Client: The target is a glycosyltransferase family 2 protein from bacteria, part of a large family of enzymes that transfer sugars. I have its sequence and a 66-residue minibinder to start from.
Target: MALVDILIPTYGRKTGLAVVLTSLFGQTFSDFNVIVSDQTKEGETYLESIEIQTLAQALRWQGHEVTLHRHLPRRGLAEQRQFLLEQSSAPYVHYLDDDVLLDPSALHAC
Starting binder: MKERVGFVMIDKNGIGHILFFEIDLDEDEVPTYFGTPPMSIDSPEFQAELARVKEEADRVTIVYEN

Predicted starting complex, target first:
Amino acid sequence: MALVDILIPTYGRKTGLAVVLTSLFGQTFSDFNVIVSDQTKEGETYLESIEIQTLAQALRWQGHEVTLHRHLPRRGLAEQRQFLLEQSSAPYVHYLDDDVLLDPSALHAC
Amino acid sequence: MKERVGFVMIDKNGIGHILFFEIDLDEDEVPTYFGTPPMSIDSPEFQAELARVKEEADRVTIVYEN
């Protein structure tokens, strides 16, 4: 269990998800785990893509737990955020959209 | 805007992976330009590809297995 769970909703934005995950490697704050919820239609493989899987595995090598959920059917962002919160057992949560690039100190401000 | 990112993963046995991909927020796809199969980081092939990625990428992240 980490101090913070990073909660990332994603829907049809593979590039955005890759950018957000890449930015987590540069963070000076390291006491976090990651939970992703994807509502992209069945048949899409972008959580299973080599880019996303490689990024997730590299985060795990750094000692973070990374959980990737396919959360269907799509019921909208508010429901998706609630689902993500329900998956978390950390004392603190921080939501990240799938289109942000964090600077190295962003998580310290949490 | 496009950014070229090198990503290097090295396991406890000295076996490395290299991925080199482009991130473009104006498109919905992240194509991989190339990668290496798992191979020894001591091999000339790995070192040549690592040098190429360091020259061509806008940034490189290197990650070691705990």
Which part of the target matters here?

Consultant: The site under consideration is built mostly from helices. One stretch runs from K14 through T15, A18, V19 and T22 to F25 and G26, and another from I50 and E51 through T54, L55, Q57 and A58 to W61 and Q62. Loop residues G12, R13 and G63 lie at the edges. It offers greasy and aromatic surface, with charge at K14, R13 and E51. Every structure and every outcome we discuss is a model's computation, not a laboratory measurement. The starting binder has no reliably predicted placement on the target, so it is the first parent, but its contacts can't be listed.

Client: Trial 1 is E65→K, in the loop near the binder's C-terminus. What does swapping the charge do?

Consultant: It is predicted to bind worse, so the parent stays. Neither E65 nor K65 has a dependable placement, so the contacts don't explain the drop.

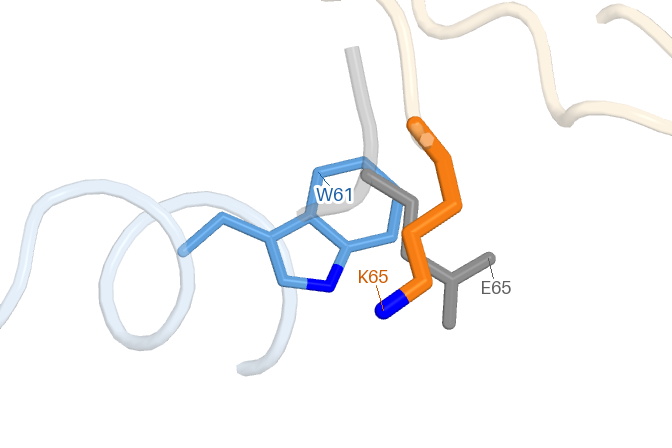
Close-up of E65→K, with the old side chain gray, the new one orange and target W61 blue. Dashes in these pictures mark polar contacts in a single prediction; the text follows the consensus of the predictions, so the two can differ.

Client: Trial 2 pairs F21→W with I23→A, both on strand 2. One side chain grows and the other shrinks. Does that help?

Consultant: The pair is predicted to bind about as well as the parent, which is kept. W21 now rests against target A18, V19 and T22, while A23 has no lasting contact. Alanine's small side chain may offer too little surface to add anything, but the two changes aren't separated.

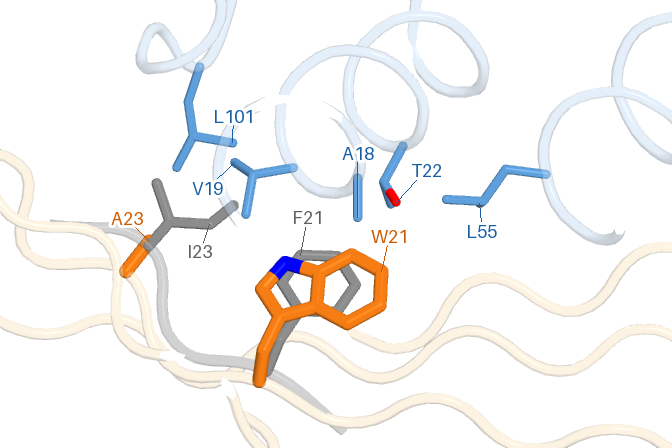
Close-up of F21→W and I23→A, with target A18, V19, T22, L55 and L101.

Client: In trial 3, T32→Q on strand 3 goes with V63→R on strand 4. Is more polarity welcome?

Consultant: This pair is predicted to bind worse, and the parent is unchanged. No trustworthy contacts exist before or after at either position, so the reason stays open.

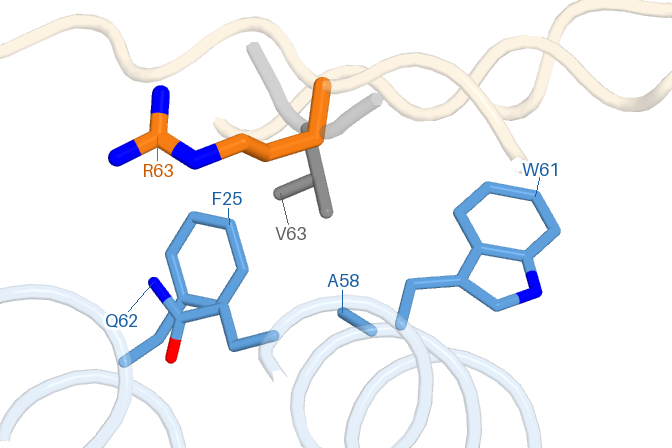
Close-up of V63→R, with target F25, A58, W61 and Q62.

Client: Trial 4 returns to position 65 with E65→I, a greasy side chain in place of a charged one. How does it fare?

Consultant: Worse binding than the parent's is predicted here too, so E65 remains. I65 has no settled position on the target, and nothing in the contacts accounts for the loss.

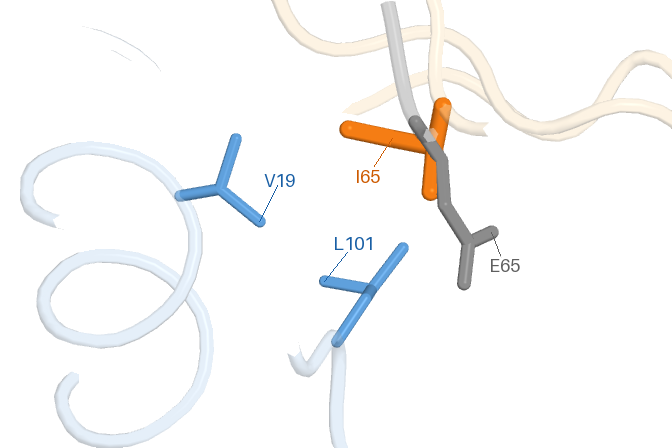
Close-up of E65→I, with target V19 and L101.

Client: Trial 5 combines E27→G in a loop with R59→A on strand 4. Both remove a charged side chain. What follows?

Consultant: The double change is predicted to bind worse, and the parent is retained. Both positions lack a dependable placement before and after, so the cost can't be assigned to either one.

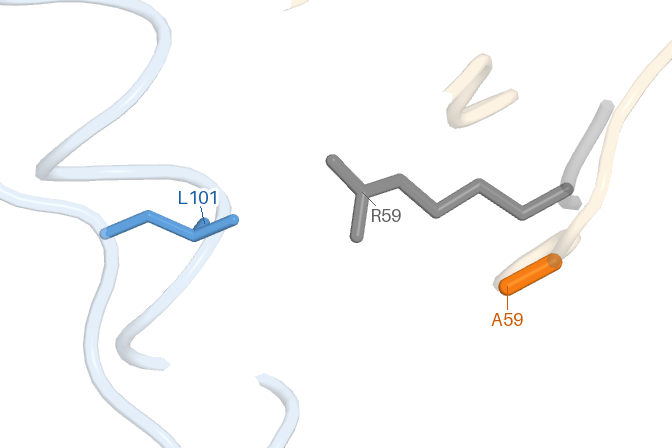
Close-up of R59→A, with target L101.

Client: Trial 6 is I10→A on strand 1. Does trimming that side chain matter?

Consultant: Hardly: it is predicted to bind about the same as the parent, which stays in place. A10 only grazes target W61. A side chain that small may have little to offer a large aromatic ring.

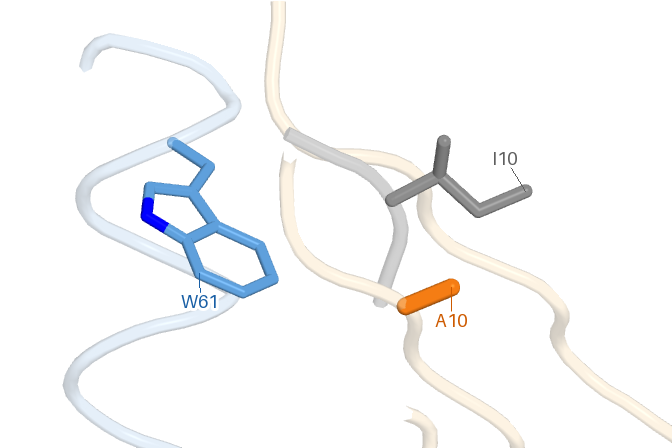
Close-up of I10→A, with target W61.

Client: Trial 7 makes three changes: L25→Y in a loop, plus D28→H and T32→H on strand 3. Do the added rings find partners?

Consultant: Overall the trio is predicted to bind no better and no worse than the parent, so it isn't adopted. Y25 lies against target L101, outside the site I described, while H28 and H32 make no lasting contact. One new greasy contact may simply be too little to shift the result.

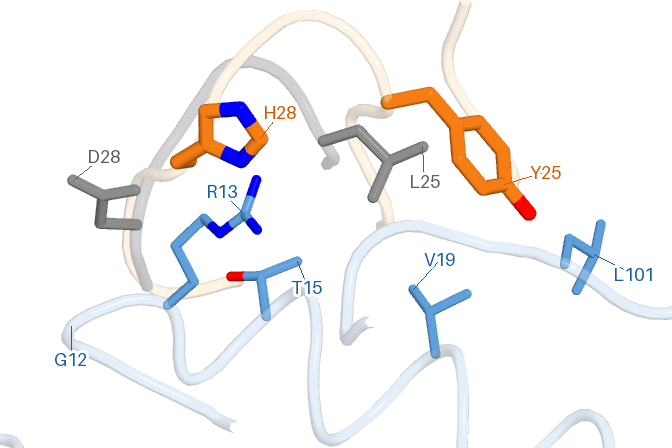
Close-up of L25→Y and D28→H, with target G12, R13, T15, V19 and L101.

Client: Trial 8 has D28→E on strand 3 and K54→L on helix 1. Is a longer acid useful?

Consultant: Predicted binding is level with the parent's, and the parent carries on. E28 comes near target D99, and two negative charges should repel each other. L54 finds no steady partner. Neither change shows a clear benefit.

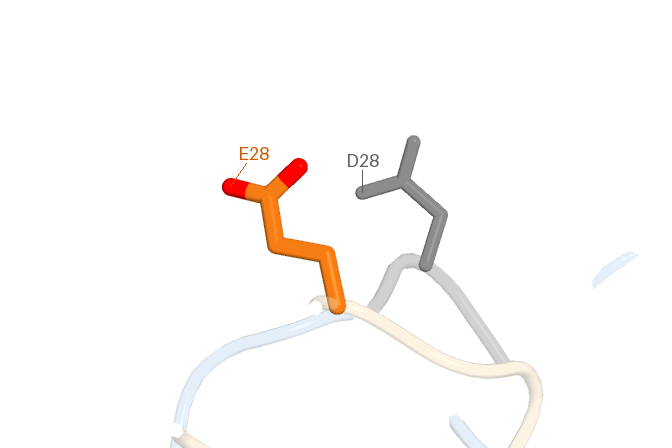
Close-up of D28→E, with no target residue near enough to be drawn.

Client: Trial 9 brings L25→E in a loop, T61→I on strand 4 and E65→K in the C-terminal loop, all together. What happens?

Consultant: This combination is predicted to bind far better, and all three changes go into the new parent. The binder now has contacts that can be read. The backbone at E25 hydrogen-bonds to target R13, I61 sits against target F25, and K65 lies along target W61. Isoleucine probably suits the phenylalanine better than threonine, being greasier. E65→K alone is predicted to bind worse in trial 1, so lysine by itself doesn't explain the gain, and the shares of the other two remain unknown.

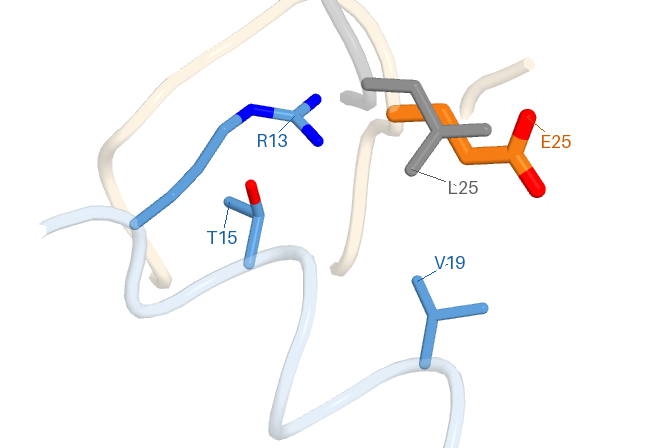
Close-up of L25→E, with target R13, T15 and V19.

Client: From that parent, trial 10 changes P31→S on strand 3. Does losing the proline matter?

Consultant: Yes, S31 is predicted to bind far better, and it joins the parent. Position 31 itself only brushes target E51, before and after. The difference appears elsewhere: I23 gains contact with target T15 and A18, and D28 gains a hydrogen bond to T15, while the E25 backbone bond to R13 is lost. Proline restricts the backbone, so serine may let the strand settle into a better position.

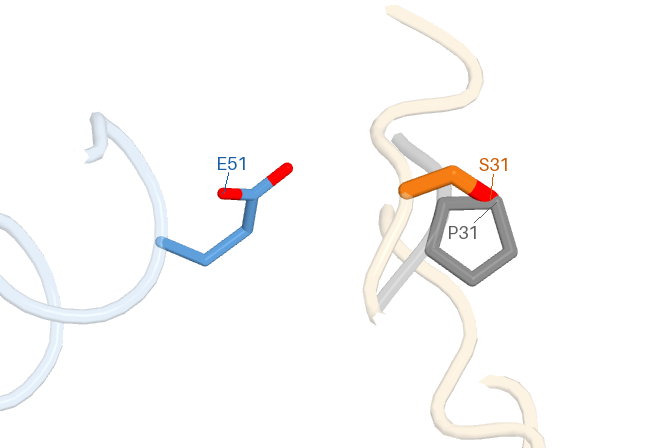
Close-up of P31→S, with target E51.

Client: Trial 11 changes F7→L on strand 1, F21→N on strand 2 and K65→Y in the C-terminal loop. Can those aromatic positions be varied?

Consultant: Not in this combination, which is predicted to bind far worse and is dropped. In the parent, F7 fits against target F25, L55 and A58, F21 covers E51 and L55, and K65 lies along W61. After the changes, none of these positions has a reliable placement. Polar asparagine is probably a poor stand-in for phenylalanine beside L55, but the trial doesn't isolate it.

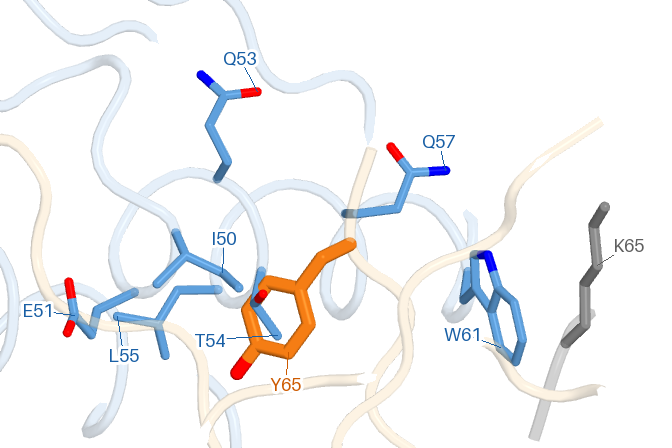
Close-up of K65→Y, with target I50, E51, Q53, T54, L55, Q57 and W61.

Client: Trial 12 is E3→L, near the start of strand 1. Does a greasy residue help there?

Consultant: It is predicted to bind about equally well, so the parent keeps E3. Neither side chain has a steady target contact, which fits a position that has little direct say in the interface.

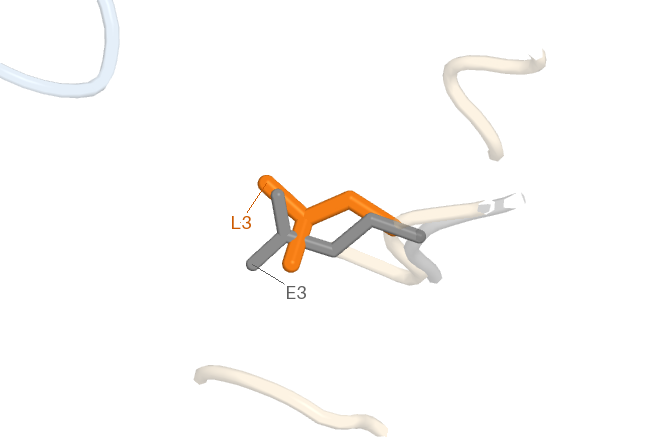
Close-up of E3→L, with no target residue near enough to be drawn.

Client: Trial 13 puts together D28→E on strand 3, V63→I on strand 4 and K65→E in the C-terminal loop. These look like mild swaps. Are they?

Consultant: Together they are predicted to bind worse, and the parent stands. E28 gains a salt bridge with target R13 and keeps a hydrogen bond to T15, but loses D28's bond to T15's backbone. I63 keeps V63's contacts with F25, A58 and W61 and adds Q62. E65 still lies against W61. On paper that looks like a fair exchange, so the contacts don't explain the loss.

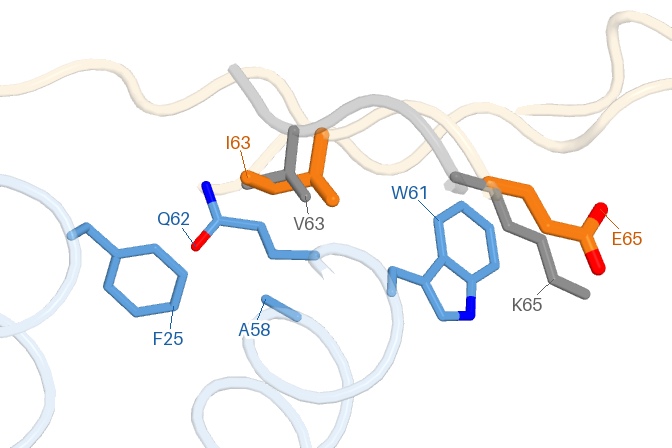
Close-up of V63→I and K65→E, with target F25, A58, W61 and Q62.

Client: Trial 14 tests position 63 on its own with V63→Y. Could a ring work among F25, A58 and W61?

Consultant: Tyrosine is predicted to bind far worse here, so V63 stays. The valine touches all three of those target residues, whereas Y63 leaves the model without a dependable placement. The likely reason is size: tyrosine is much bulkier than valine and may not fit the space.

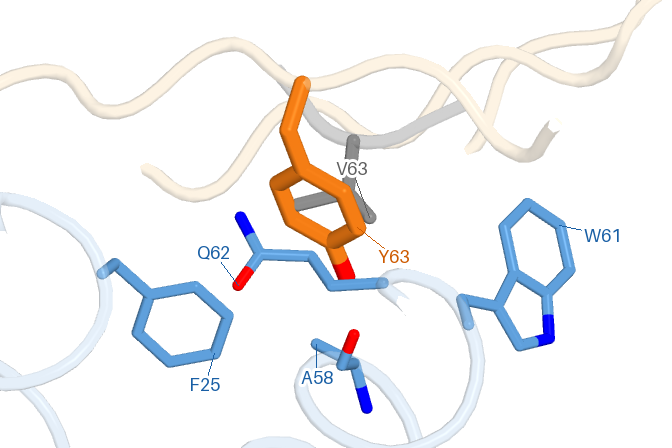
Close-up of V63→Y, with target F25, A58, W61 and Q62.

Client: Trial 15 joins F7→N on strand 1 with T32→S on strand 3. What do they do?

Consultant: The two are predicted to bind far worse, and the parent is kept. F7's contacts with target F25, L55 and A58 disappear, as do the hydrogen bonds that T32 makes to E51 through both its backbone and its side chain. Asparagine is polar and lacks the ring, so it probably suits that greasy surface badly. Even so, the trial can't divide the loss between the two changes.

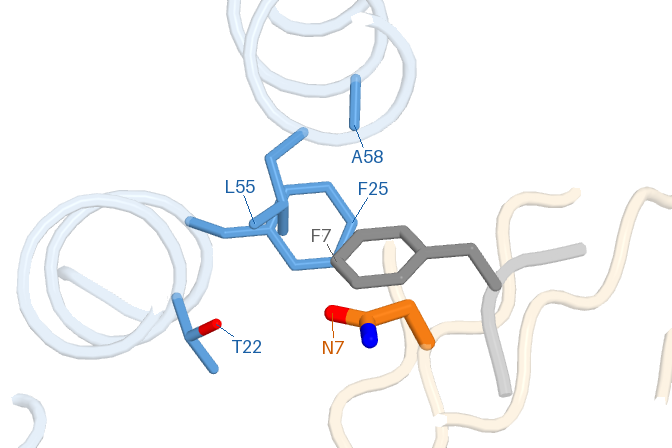
Close-up of F7→N, with target T22, F25, L55 and A58.

Client: Trial 16 has M9→I and I10→M, neighbours on strand 1. The pair almost trades places. Does the order matter?

Consultant: It seems to, since the swap is predicted to bind far worse and is rejected. M9 reaches target Q57, A58 and W61, but I9 keeps only W61. I10's light touch on W61 vanishes with M10. Elsewhere, V5 gains T22, while L19 loses E51 and a backbone bond between N66 and W61 breaks. Isoleucine is shorter than methionine and may not reach as far, though the changes aren't tested singly.

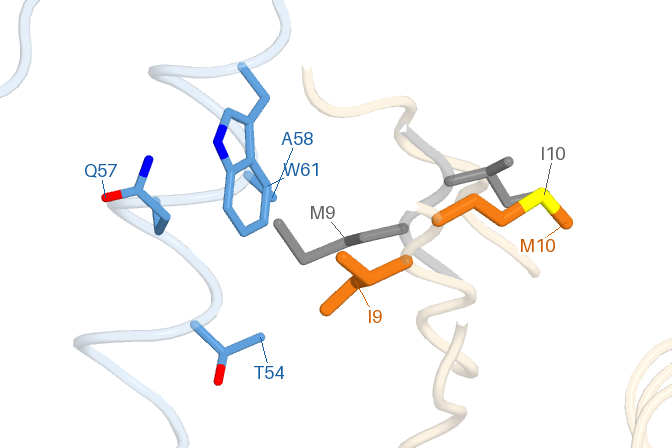
Close-up of M9→I and I10→M, with target T54, Q57, A58 and W61.

Client: Trial 17 makes three changes: L19→Y on strand 2, E25→D in a loop and I61→D on strand 4. Do the new acids pay off?

Consultant: They don't appear to: the set is predicted to bind far worse, and the parent remains. D25 gains a salt bridge with target R13 and a hydrogen bond to T15, but E25's contact with V19 goes. Y19 keeps T54 and loses I50 and E51, and F7 loses A58. D61 still sits against F25, where a charged group is probably less at home than isoleucine. Which change costs most is unresolved.

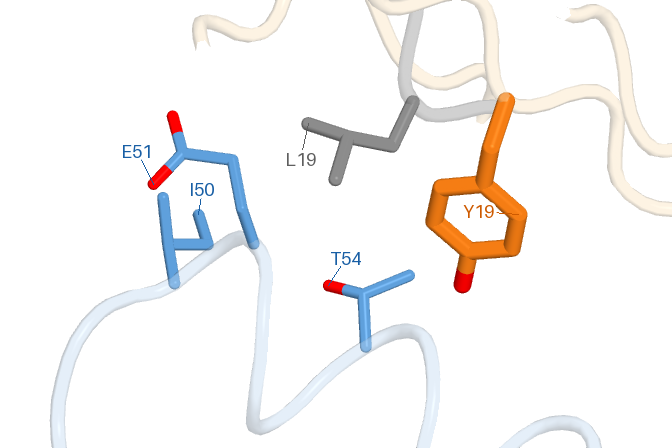
Close-up of L19→Y, with target I50, E51 and T54.

Client: Trial 18 is I23→W on strand 2, a single change. Would a larger greasy side chain cover more of the helix?

Consultant: It covers a different part, and is predicted to bind far worse, so I23 stays. I23 touches target T15, A18 and V19. W23 keeps A18 and V19 but trades T15 for T22. At the same time L19 loses E51, and the backbone bond from V30 to K14 is gone. Tryptophan's bulk may push neighbouring strands out of place.

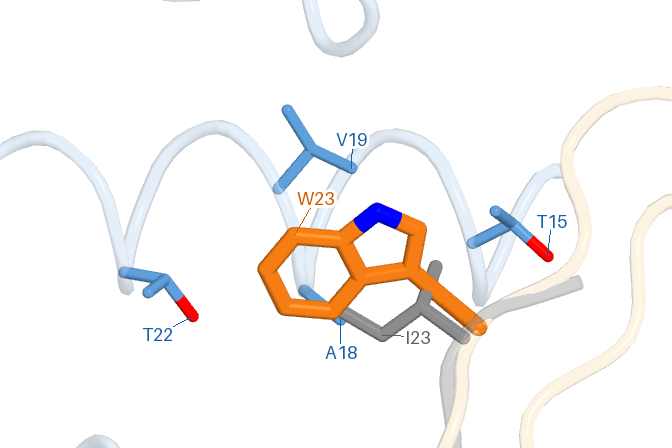
Close-up of I23→W, with target T15, A18, V19 and T22.

Client: Trial 19 pairs D11→E on strand 1 with L19→V on strand 2. One side chain lengthens, the other shortens. What is the result?

Consultant: The pair is predicted to bind better, and both changes enter the parent. D11 only skims target W61, while E11 lies firmly against it, perhaps because it is longer. V19 keeps I50 and T54 but gives up E51. F7 gains T54, and V63 loses F25. The two changes come together, so neither can claim the gain.

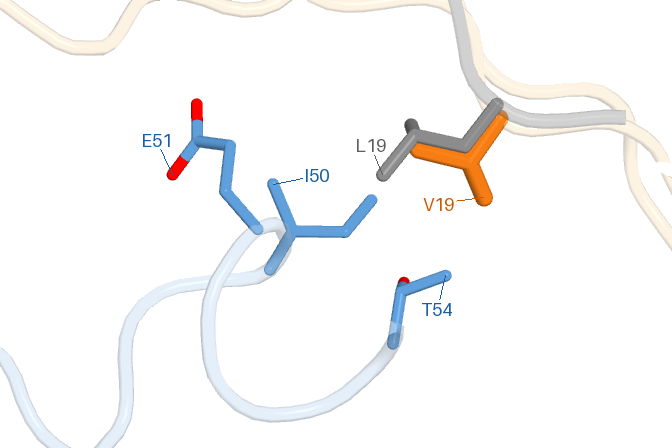
Close-up of L19→V, with target I50, E51 and T54.

Client: Where does that leave the design?

Consultant: That parent is the overall best, predicted to bind far better than the starting binder and with a confidently modelled interface. It carries D11→E, L19→V, L25→E, P31→S, T61→I and E65→K.
Final binder: MKERVGFVMIEKNGIGHIVFFEIDEDEDEVSTYFGTPPMSIDSPEFQAELARVKEEADRVIIVYKN

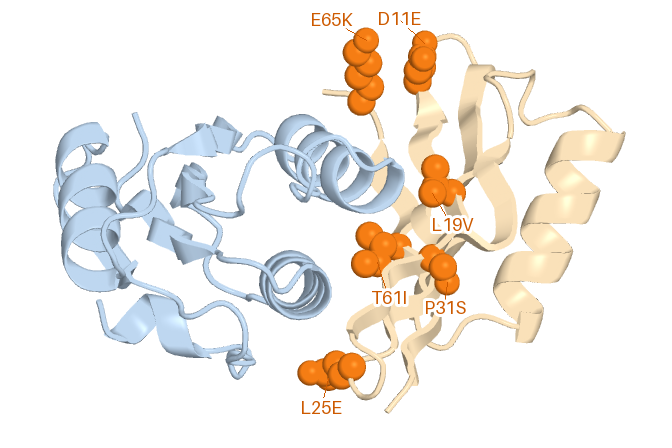
The whole final complex, with the target pale blue, the binder pale orange and the side chains that differ from the start as orange spheres.

Client: What does this target want from a binder?

Consultant: The predictions favor a sheet with a greasy face and a few well-placed polar bonds. F7 lies against target F25, T54, L55 and A58, and F21 covers E51 and L55. Both trials that replace F7 are predicted to bind far worse, though always alongside other changes. M9 spans Q57, A58 and W61, and I61 meets F25.

Size matters in the middle. Position 23 favors isoleucine over tryptophan, and position 63 favors valine over tyrosine; both comparisons are single changes. Position 19 favors a modest aliphatic side chain, with valine in the final design, though its tyrosine variant is tested only in a group.

Strand 3 supplies the polar bonds. D28 bonds to T15, T32 bonds to E51 through backbone and side chain, and V30's backbone bonds to K14. Serine suits position 31 better than proline, as a single change shows. On strand 4, R59's side chain bonds to T22's backbone.

Around W61, the long side chains of E11 and K65 both find contact. K65 is favored only in context, since it looks unhelpful in the starting binder.

What to avoid is oversized rings at 23 and 63 and, more tentatively, polar replacements at 7 and 21 or a charge at 61. A new salt bridge is no guarantee either: both trials that gain one with R13 are predicted to bind worse overall.